# Shaping a minibinder for a Variovorax aspartic protease

The target is a retropepsin-like aspartic protease from Variovorax.

Target sequence: MDSHKRRTMKYLPLVIALLCAGAASAQDRIWRCGSEFINDVNIARQRGCKDTGLGKLGGSTSMKLSEVTVPVDDDGHFRVRGTVNGQPAVFLVDTGATFVGISDELARRANLLGGAAVQFRTANGVRDSRVVQGVNVMAGSLGVPDGVAVAVGTIGLGDDVLLGQSFLSHFEITMNGKQMVIRNRIQ

Starting binder: MFRLPIQRDGDVLRAVLEFDGRRFFFRFVRFDDDDDLPAAGTFYREGDDRPVQLAIFRDSDDDEFNAGASRVDDDLSDYLPLVLELIAREL

Modelled complex:
């Protein structure tokens, strides 16, 4: 009689602990309550919130393996949309350029101040420019955590951004005559 | 506890994620004229001065949103796709 009671009590704590694990799955469902989203089912029921149908989070995310596929355009170039300090831009991919290059106009919109003075040789002679470090650049879904170097005043009015090696060198690049794929390095 | 209040002011969307006793501040700018890049933004963890850059894209092949972040936040890594999808629905 005493040994049965001890066995029963030992298993009861384990069963209760296993039942408590089920409460974590209830926190995965998201409700919309006016202008906010919550995962508390009791509050959601009290307020009559709408089930979003979302909340199934896995352990994996696509952001760890992000890649961008860039088809060749009619001119034979590779263009991808993105941002410079949150300002929208169209990038012309240029594996021969040392820096991401932007116009003075985009630099002004992106509030890019300062930087190191440099000179670039152009077809029209030497051009004064500046290189700003740590600039937040996104090309498609791809970005560089610490930012990249951007050269200001290296392009004219035609294109807003050249996507050079200061960005591209952080990624693996493969291409053929029809497309370019830029992808994160696998850790 | 997950709680995400969202505020819109014109083309600017702000959200404050309250998750696991921590706060994350999101700010997005909407691009109405851009079929491929409907929004871009940032978030900060409370007490961290390094923003994470964010982009929300529309995949033309399946009408679903895609998203990117400039780095992984260890506290949010499992929830960031969910948060970005909820924000994208408010765009």
């Amino acid at each position: 009689m005493d040994s049965h009671k001890r066995r029963t009590m030992k298993y009861l704590p384990l069963v209760i602990a296993l039942l408590c694990a089920g409460a974590a799955s209830a926190q995965d469902r998201i409700w919309r309550c006016g202008s906010e989203f919550i995962n508390d089912v009791n509050i959601a029921r009290q307020r009559g919130c709408k089930d979003t149908g979302l909340g199934k989070l896995g352990g994996s995310t696509s952001m760890k393996l992000s890649e961008v596929t860039v088809p060749v355009d009619d001119d034979g170039h590779f263009r991808v949309r993105g941002t410079v300090n949150g300002q929208p831009a169209v990038f012309l991919v240029d594996t021969g350029a040392t820096f991401v290059g932007i116009s003075d106009e985009l630099a002004r919109r992106a509030n890019l101040l300062g930087g190191a003075a440099v000179q670039f040789r152009t077809a029209n002679g030497v051009r004064d420019s500046r290189v700003v470090q740590g600039v937040n650049v996104m090309a498609g879904s791809l970005g560089v955590p610490d930012g990249v170097a951007v050269a200001v005043g290296t392009i004219g009015l035609g294109d807003d951004v050249l996507l050079g090696q200061s960005f591209l060198s952080h990624f693996e690049i493969t291409m053929n005559g029809k497309q370019m794929v830029i992808r994160n390095r696998i850790q | 506890m997950f709680r995400l209040p969202i505020q819109r002011d014109g083309d600017v969307l702000r959200a404050v994620l309250e998750f696991d006793g921590r706060r994350f501040f999101f700010r997005f700018v909407r691009f109405d004229d851009d079929d491929d890049l409907p929004a871009a933004g940032t978030f900060y963890r409370e007490g961290d001065d390094r923003p994470v850059q964010l982009a929300i894209f529309r995949d033309s092949d399946d009408d679903e949103f895609n998203a990117g972040a400039s780095r992984v936040d260890d506290d949010l890594s499992d929830y960031l796709p969910l948060v970005l999808e909820l924000i994208a629905r408010e765009l």

All structures and outcomes here are computed predictions rather than measurements, so real binding may differ.

## The first strand and the helix

The first mutant, R3E in the binder's first strand, is predicted to be severely damaging. R3 forms a salt bridge with target E36, and with glutamate in its place the binder has no reliable modelled position. Replacing an attraction with neighboring negative charges is the likely cause. The starting design remains the current lead.

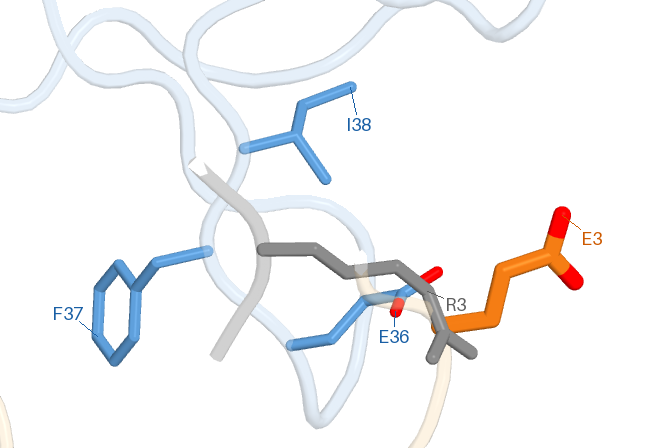
R3E laid onto the earlier pose, with the old side chain in gray, the new one in orange, and target E36, F37 and I38 in blue. These views use one predicted model apiece and draw its polar contacts as dashes; the text goes by what most predictions agree on, which may be fewer bonds.

In the helix, P81Y/L82W is inferior by the score and is dropped. P81 rests against target T61, and L82 against target I30, L54 and G55. The aromatic replacements may be too bulky for these spots, though the mutant's placement is too uncertain to show it.

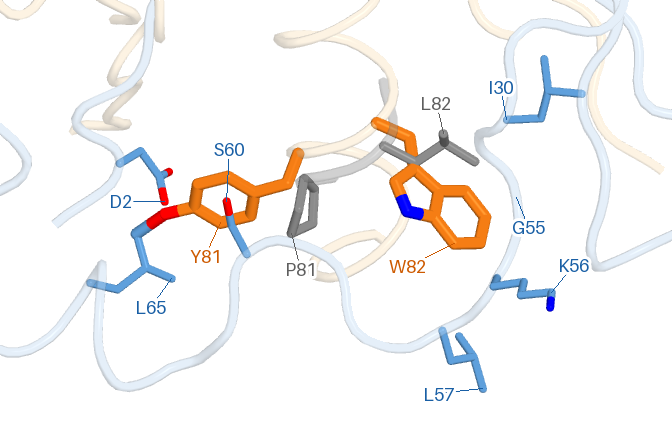
P81Y/L82W, with target residues including I30, G55, K56 and L65.

F2H/F57Q, in strands 1 and 5, is far inferior by the score. In the current lead, F2 lies against target I30, F37, I38 and N39 and hydrogen-bonds to N39, while F57 covers target G140 and S141. The mutant yields no trustworthy complex, plausibly because more polar side chains weaken the packing at one or both sites.

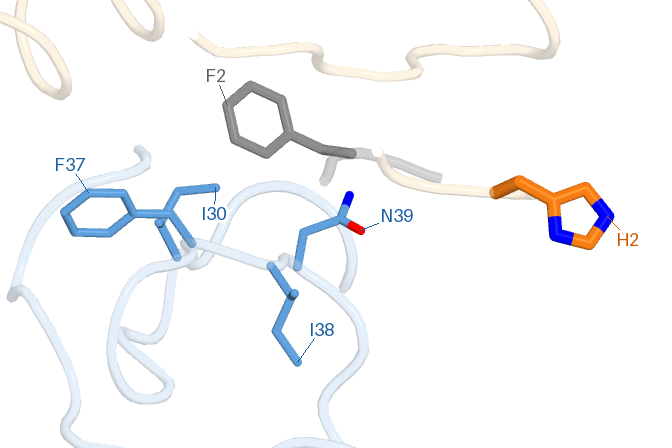
F2H laid onto the earlier pose, beside target I30, F37, I38 and N39.

Replacing prolines in strands 1 and 4 with P5R/P38L is predicted to be advantageous, and this mutant becomes the current lead. P5 only grazes target S35 and E36, whereas R5 makes a salt bridge with E36. Position 38 has no stable target contact before or after. Elsewhere, binder L37 reaches target P88 and binder D78 pairs with target K56, while binder F2 and F57 lose some packing. Proline lacks a backbone NH, so either substitution might also help its strand form.

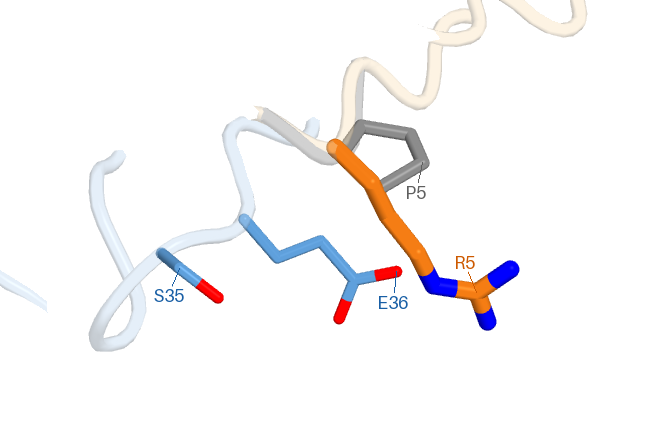
P5R beside target S35 and E36.

## Across the sheet

L54W, in the binder's fifth strand, is predicted to be damaging. The leucine makes no lasting target contact, and tryptophan merely brushes target M138. Binder Q53 gains contact with M138, but binder A67 and D78 lose target M63 and K56, respectively. The large ring may shift the fit while adding little itself.

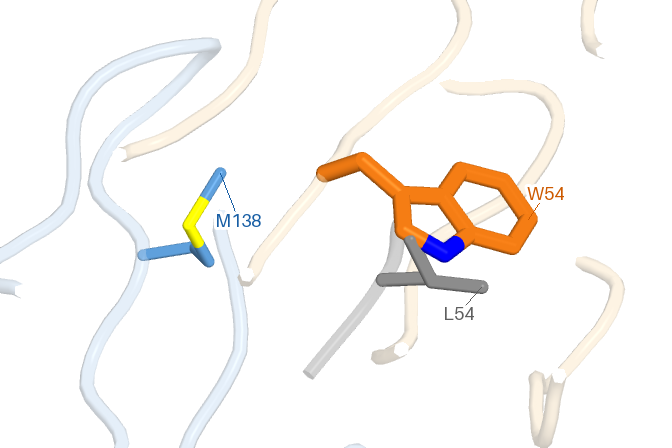
Binder L54W near target M138.

The mutant F2L/R5L/L82G also comes out inferior by the score. L2 keeps the hydrogen bonding to target N39 but loses I30 and F37. L5 trades the salt bridge for packing against target S35 and E36, and glycine at binder position 82 leaves only faint contact with target L54 and L57. Losing the charge pair or the helix side chain could explain the result, but neither is tested alone.

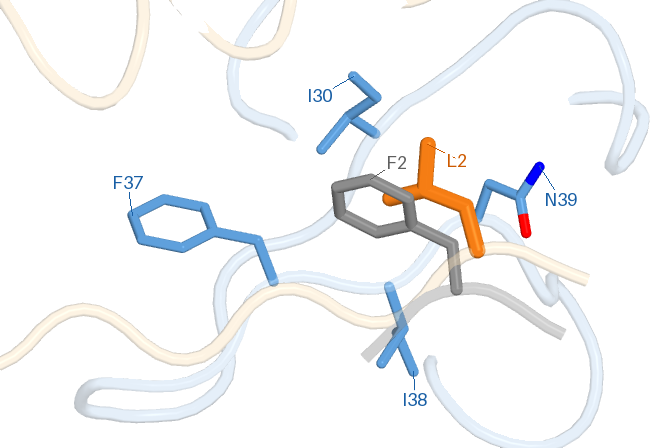
F2L with target I30, F37, I38 and N39.

For L4R, in the first strand, the prediction is severe damage. L4 pairs its backbone with target F37 and lays its side chain against the same residue. With arginine, the binder cannot be placed with confidence, suggesting that a long, charged side chain suits this hydrophobic patch poorly.

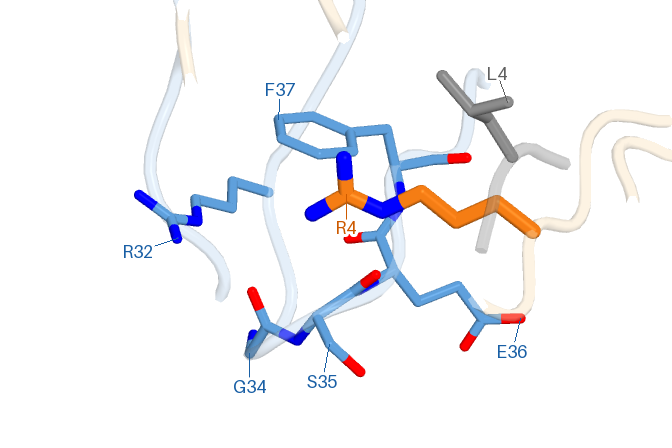
L4R laid onto the earlier pose, near target R32, S35, E36 and F37.

I6T/G68K/R89K spans strand 1, strand 6 and the helix, and is far inferior by the score. In the current lead, I6 pairs with the backbone of target S35 and leans on F37. G68 skims target L65, M138 and S141, while R89 hydrogen-bonds to the backbone of target T52 and touches L54. The mutant's arrangement is uncertain. Threonine offers less hydrophobic surface, lysine may not fit where glycine does, and R89K shortens a hydrogen-bond donor, so any of them could contribute.

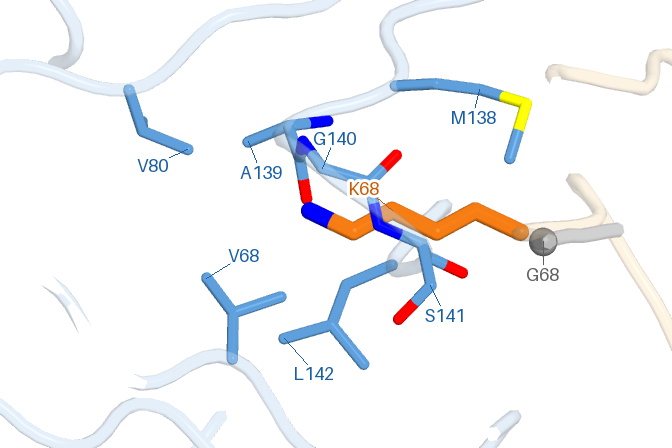
G68K laid onto the earlier pose, among target residues including M138, G140 and S141.

L4F/F57Y/D78L is likewise predicted to be highly damaging, leaving the current lead unchanged. It enlarges the side chain against target F37, adds a hydroxyl to the ring beside target R81 and G140, and removes the charge paired with target K56. Crowding and the lost salt bridge are both plausible causes, with no dependable structure to decide between them.

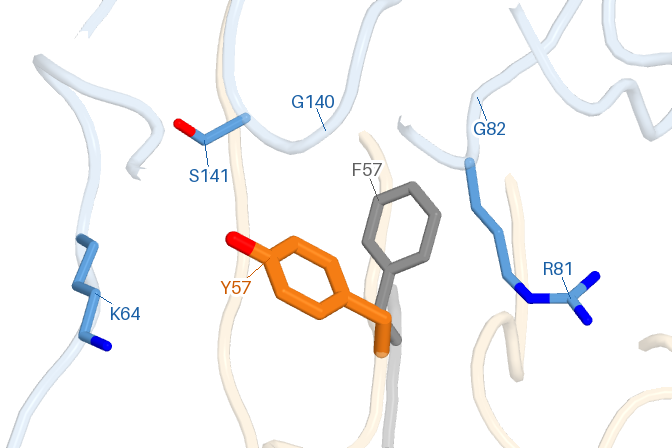
F57Y with target K64, R81, G82, G140 and S141.

In strand 6, A69F is inferior by the score. Alanine sits at the fringe of target M138, S141 and G143, and phenylalanine reaches target L65. However, binder R5 loses its salt bridge to target E36, and binder D36 loses target R81. The new contact seems to cost some of the wider fit.

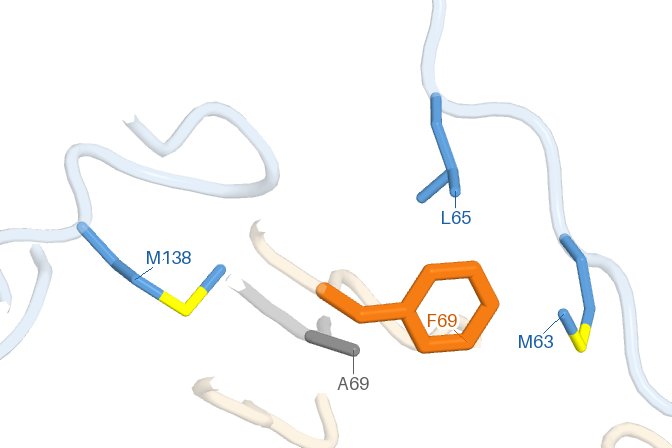
A69F near target M63, L65 and M138.

F2L/D36N/A55I, across strands 1, 4 and 5, is superior by the score and becomes the current lead. L2 gives up target F37 but retains I30 and the hydrogen bonding to N39, and N36 stays against target R81. Where A55 hardly reaches the target, I55 fits against its G82 and M138. Binder A69 also gains a backbone hydrogen bond with target S141, and binder Q53 and L80 meet target M138 and L65, although binder D34 leaves target R81. Isoleucine filling a gap is an appealing explanation, but this mutant does not isolate it.

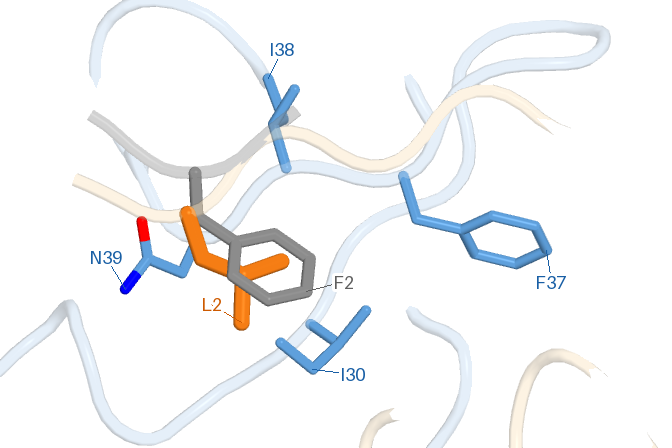
F2L beside target I30, F37, I38 and N39.

## Loops and their neighboring strands

F31Y/F65W/Y79I changes strand 3, a loop and the helix, and is predicted to be advantageous. Y31 keeps the contact with target P88, and W65 settles against target M63, which F65 only brushes. I79 gives up the contact with target K56. Binder L38 now lies against target R81, T83 and P88, while binder L37 leaves P88 and binder L82 leaves target G55. Closer seating of strand 4 may contribute, and all three substitutions are carried forward.

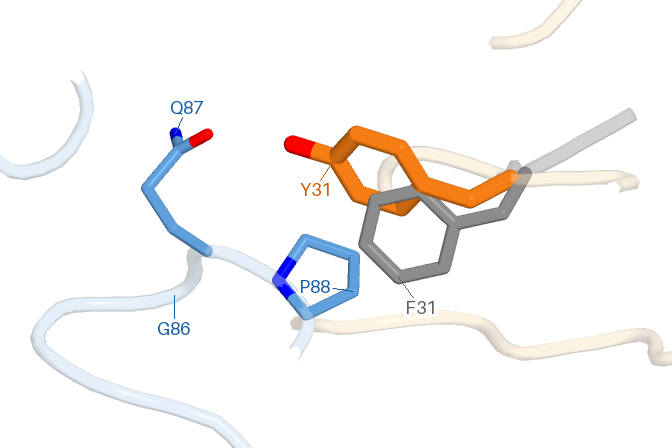
F31Y with target G86, Q87 and P88.

By the score, A67E/L86A in strand 6 and the helix is far inferior. A67 touches target M63, and L86 sits in the hydrophobic cluster of target I30, F37 and L54. No convincing complex emerges for the mutant, perhaps because alanine leaves a cavity, because glutamate puts charge beside methionine, or both.

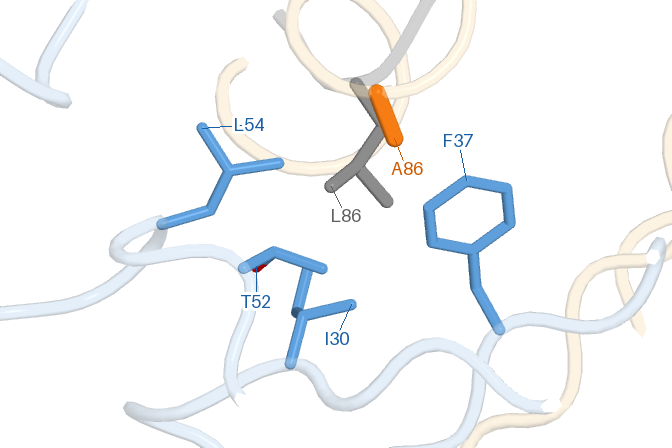
L86A with target I30, F37, T52 and L54.

A67T alone is predicted to be damaging, and it too is dropped. Threonine still touches target M63, and binder L82 regains target G55. But binder W65 loses target M63, binder L80 loses target L65, and the backbone bond from binder A69 to target S141 disappears. This position appears to favor a small, nonpolar side chain.

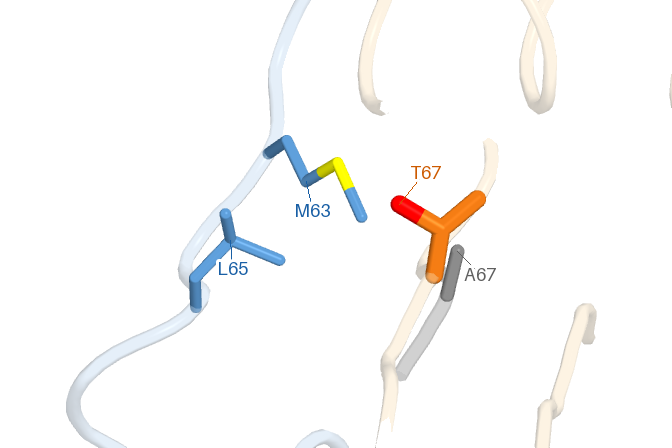
A67T beside target M63 and L65.

Placing phenylalanines in strands 1 and 4 with L2F/I6F/L38F gives a mutant that is far inferior by the score. F2 and F6 keep their predecessors' contacts, while F38 holds target T83 and P88 but loses R81. Binder R3 and E85 also lose packing with target E36 and T61, respectively. Extra bulk may strain the fit, though these modest changes do not explain so large a drop.

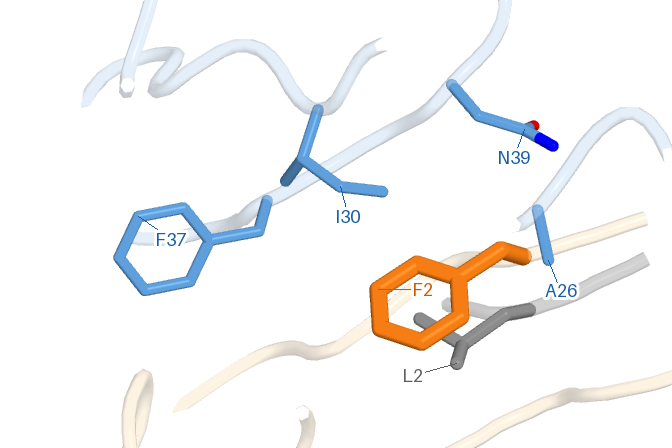
L2F with target A26, I30, F37 and N39.

The loop substitution D35G is predicted to be advantageous and is kept. Neither residue makes a lasting target contact. Binder V72 gains target L65, while binder W65 and R71 lose target M63 and P145. The contacts offer no clear explanation, though glycine may let the loop turn more easily.

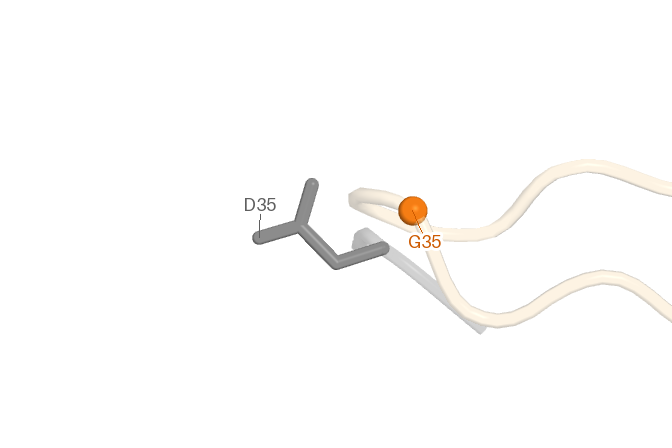
D35G, with no target residue close enough to be drawn.

## The whole interface

The best design carries F2L/P5R/F31Y/D35G/D36N/P38L/A55I/F65W/Y79I and is far superior to the start by the score.

Final binder: MLRLRIQRDGDVLRAVLEFDGRRFFFRFVRYDDDGNLLAAGTFYREGDDRPVQLIIFRDSDDDEWNAGASRVDDDLSDILPLVLELIAREL

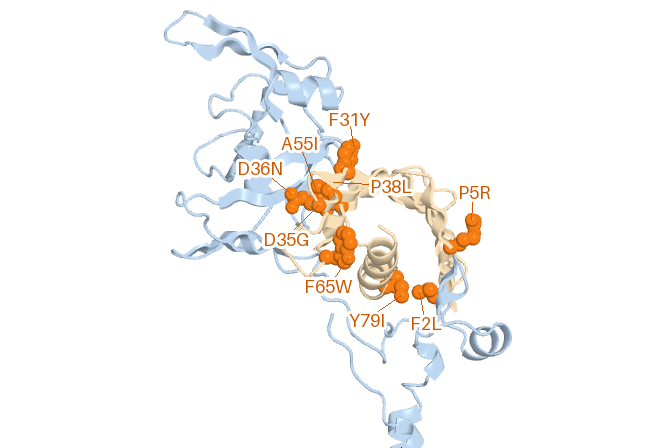
The final complex, with the target in pale blue, the binder in pale orange and side chains that differ from the start as orange spheres.

The predictions favor a first strand whose positions 2, 4 and 6 pair with the backbone of target N39, F37 and S35. Medium-sized hydrophobic side chains suit these positions, with a positive charge at 3 facing target E36. The helix complements them: binder L82 and L86 cover the target's I30, F37 and L54 patch, flanked by R89 bonding to target T52 and E90 pairing with target R32.

Across the sheet, the favored design places L38, I55 and F57 over the target surface formed by R81 to T83, P88, M138 and G140. Binder Y31 hydrogen-bonds to the backbone of target G86. Small residues at binder positions 67 to 69 appear to suit the close approach to target M63 and S141.

The predictions argue most directly against a negative charge at binder position 3, arginine at 4, tryptophan at 54 and larger side chains at 67 or 69. With less certainty, since those substitutions come in groups, they also favor keeping leucine at 82 and 86 and avoiding aromatic rings at 4, 6 and 38.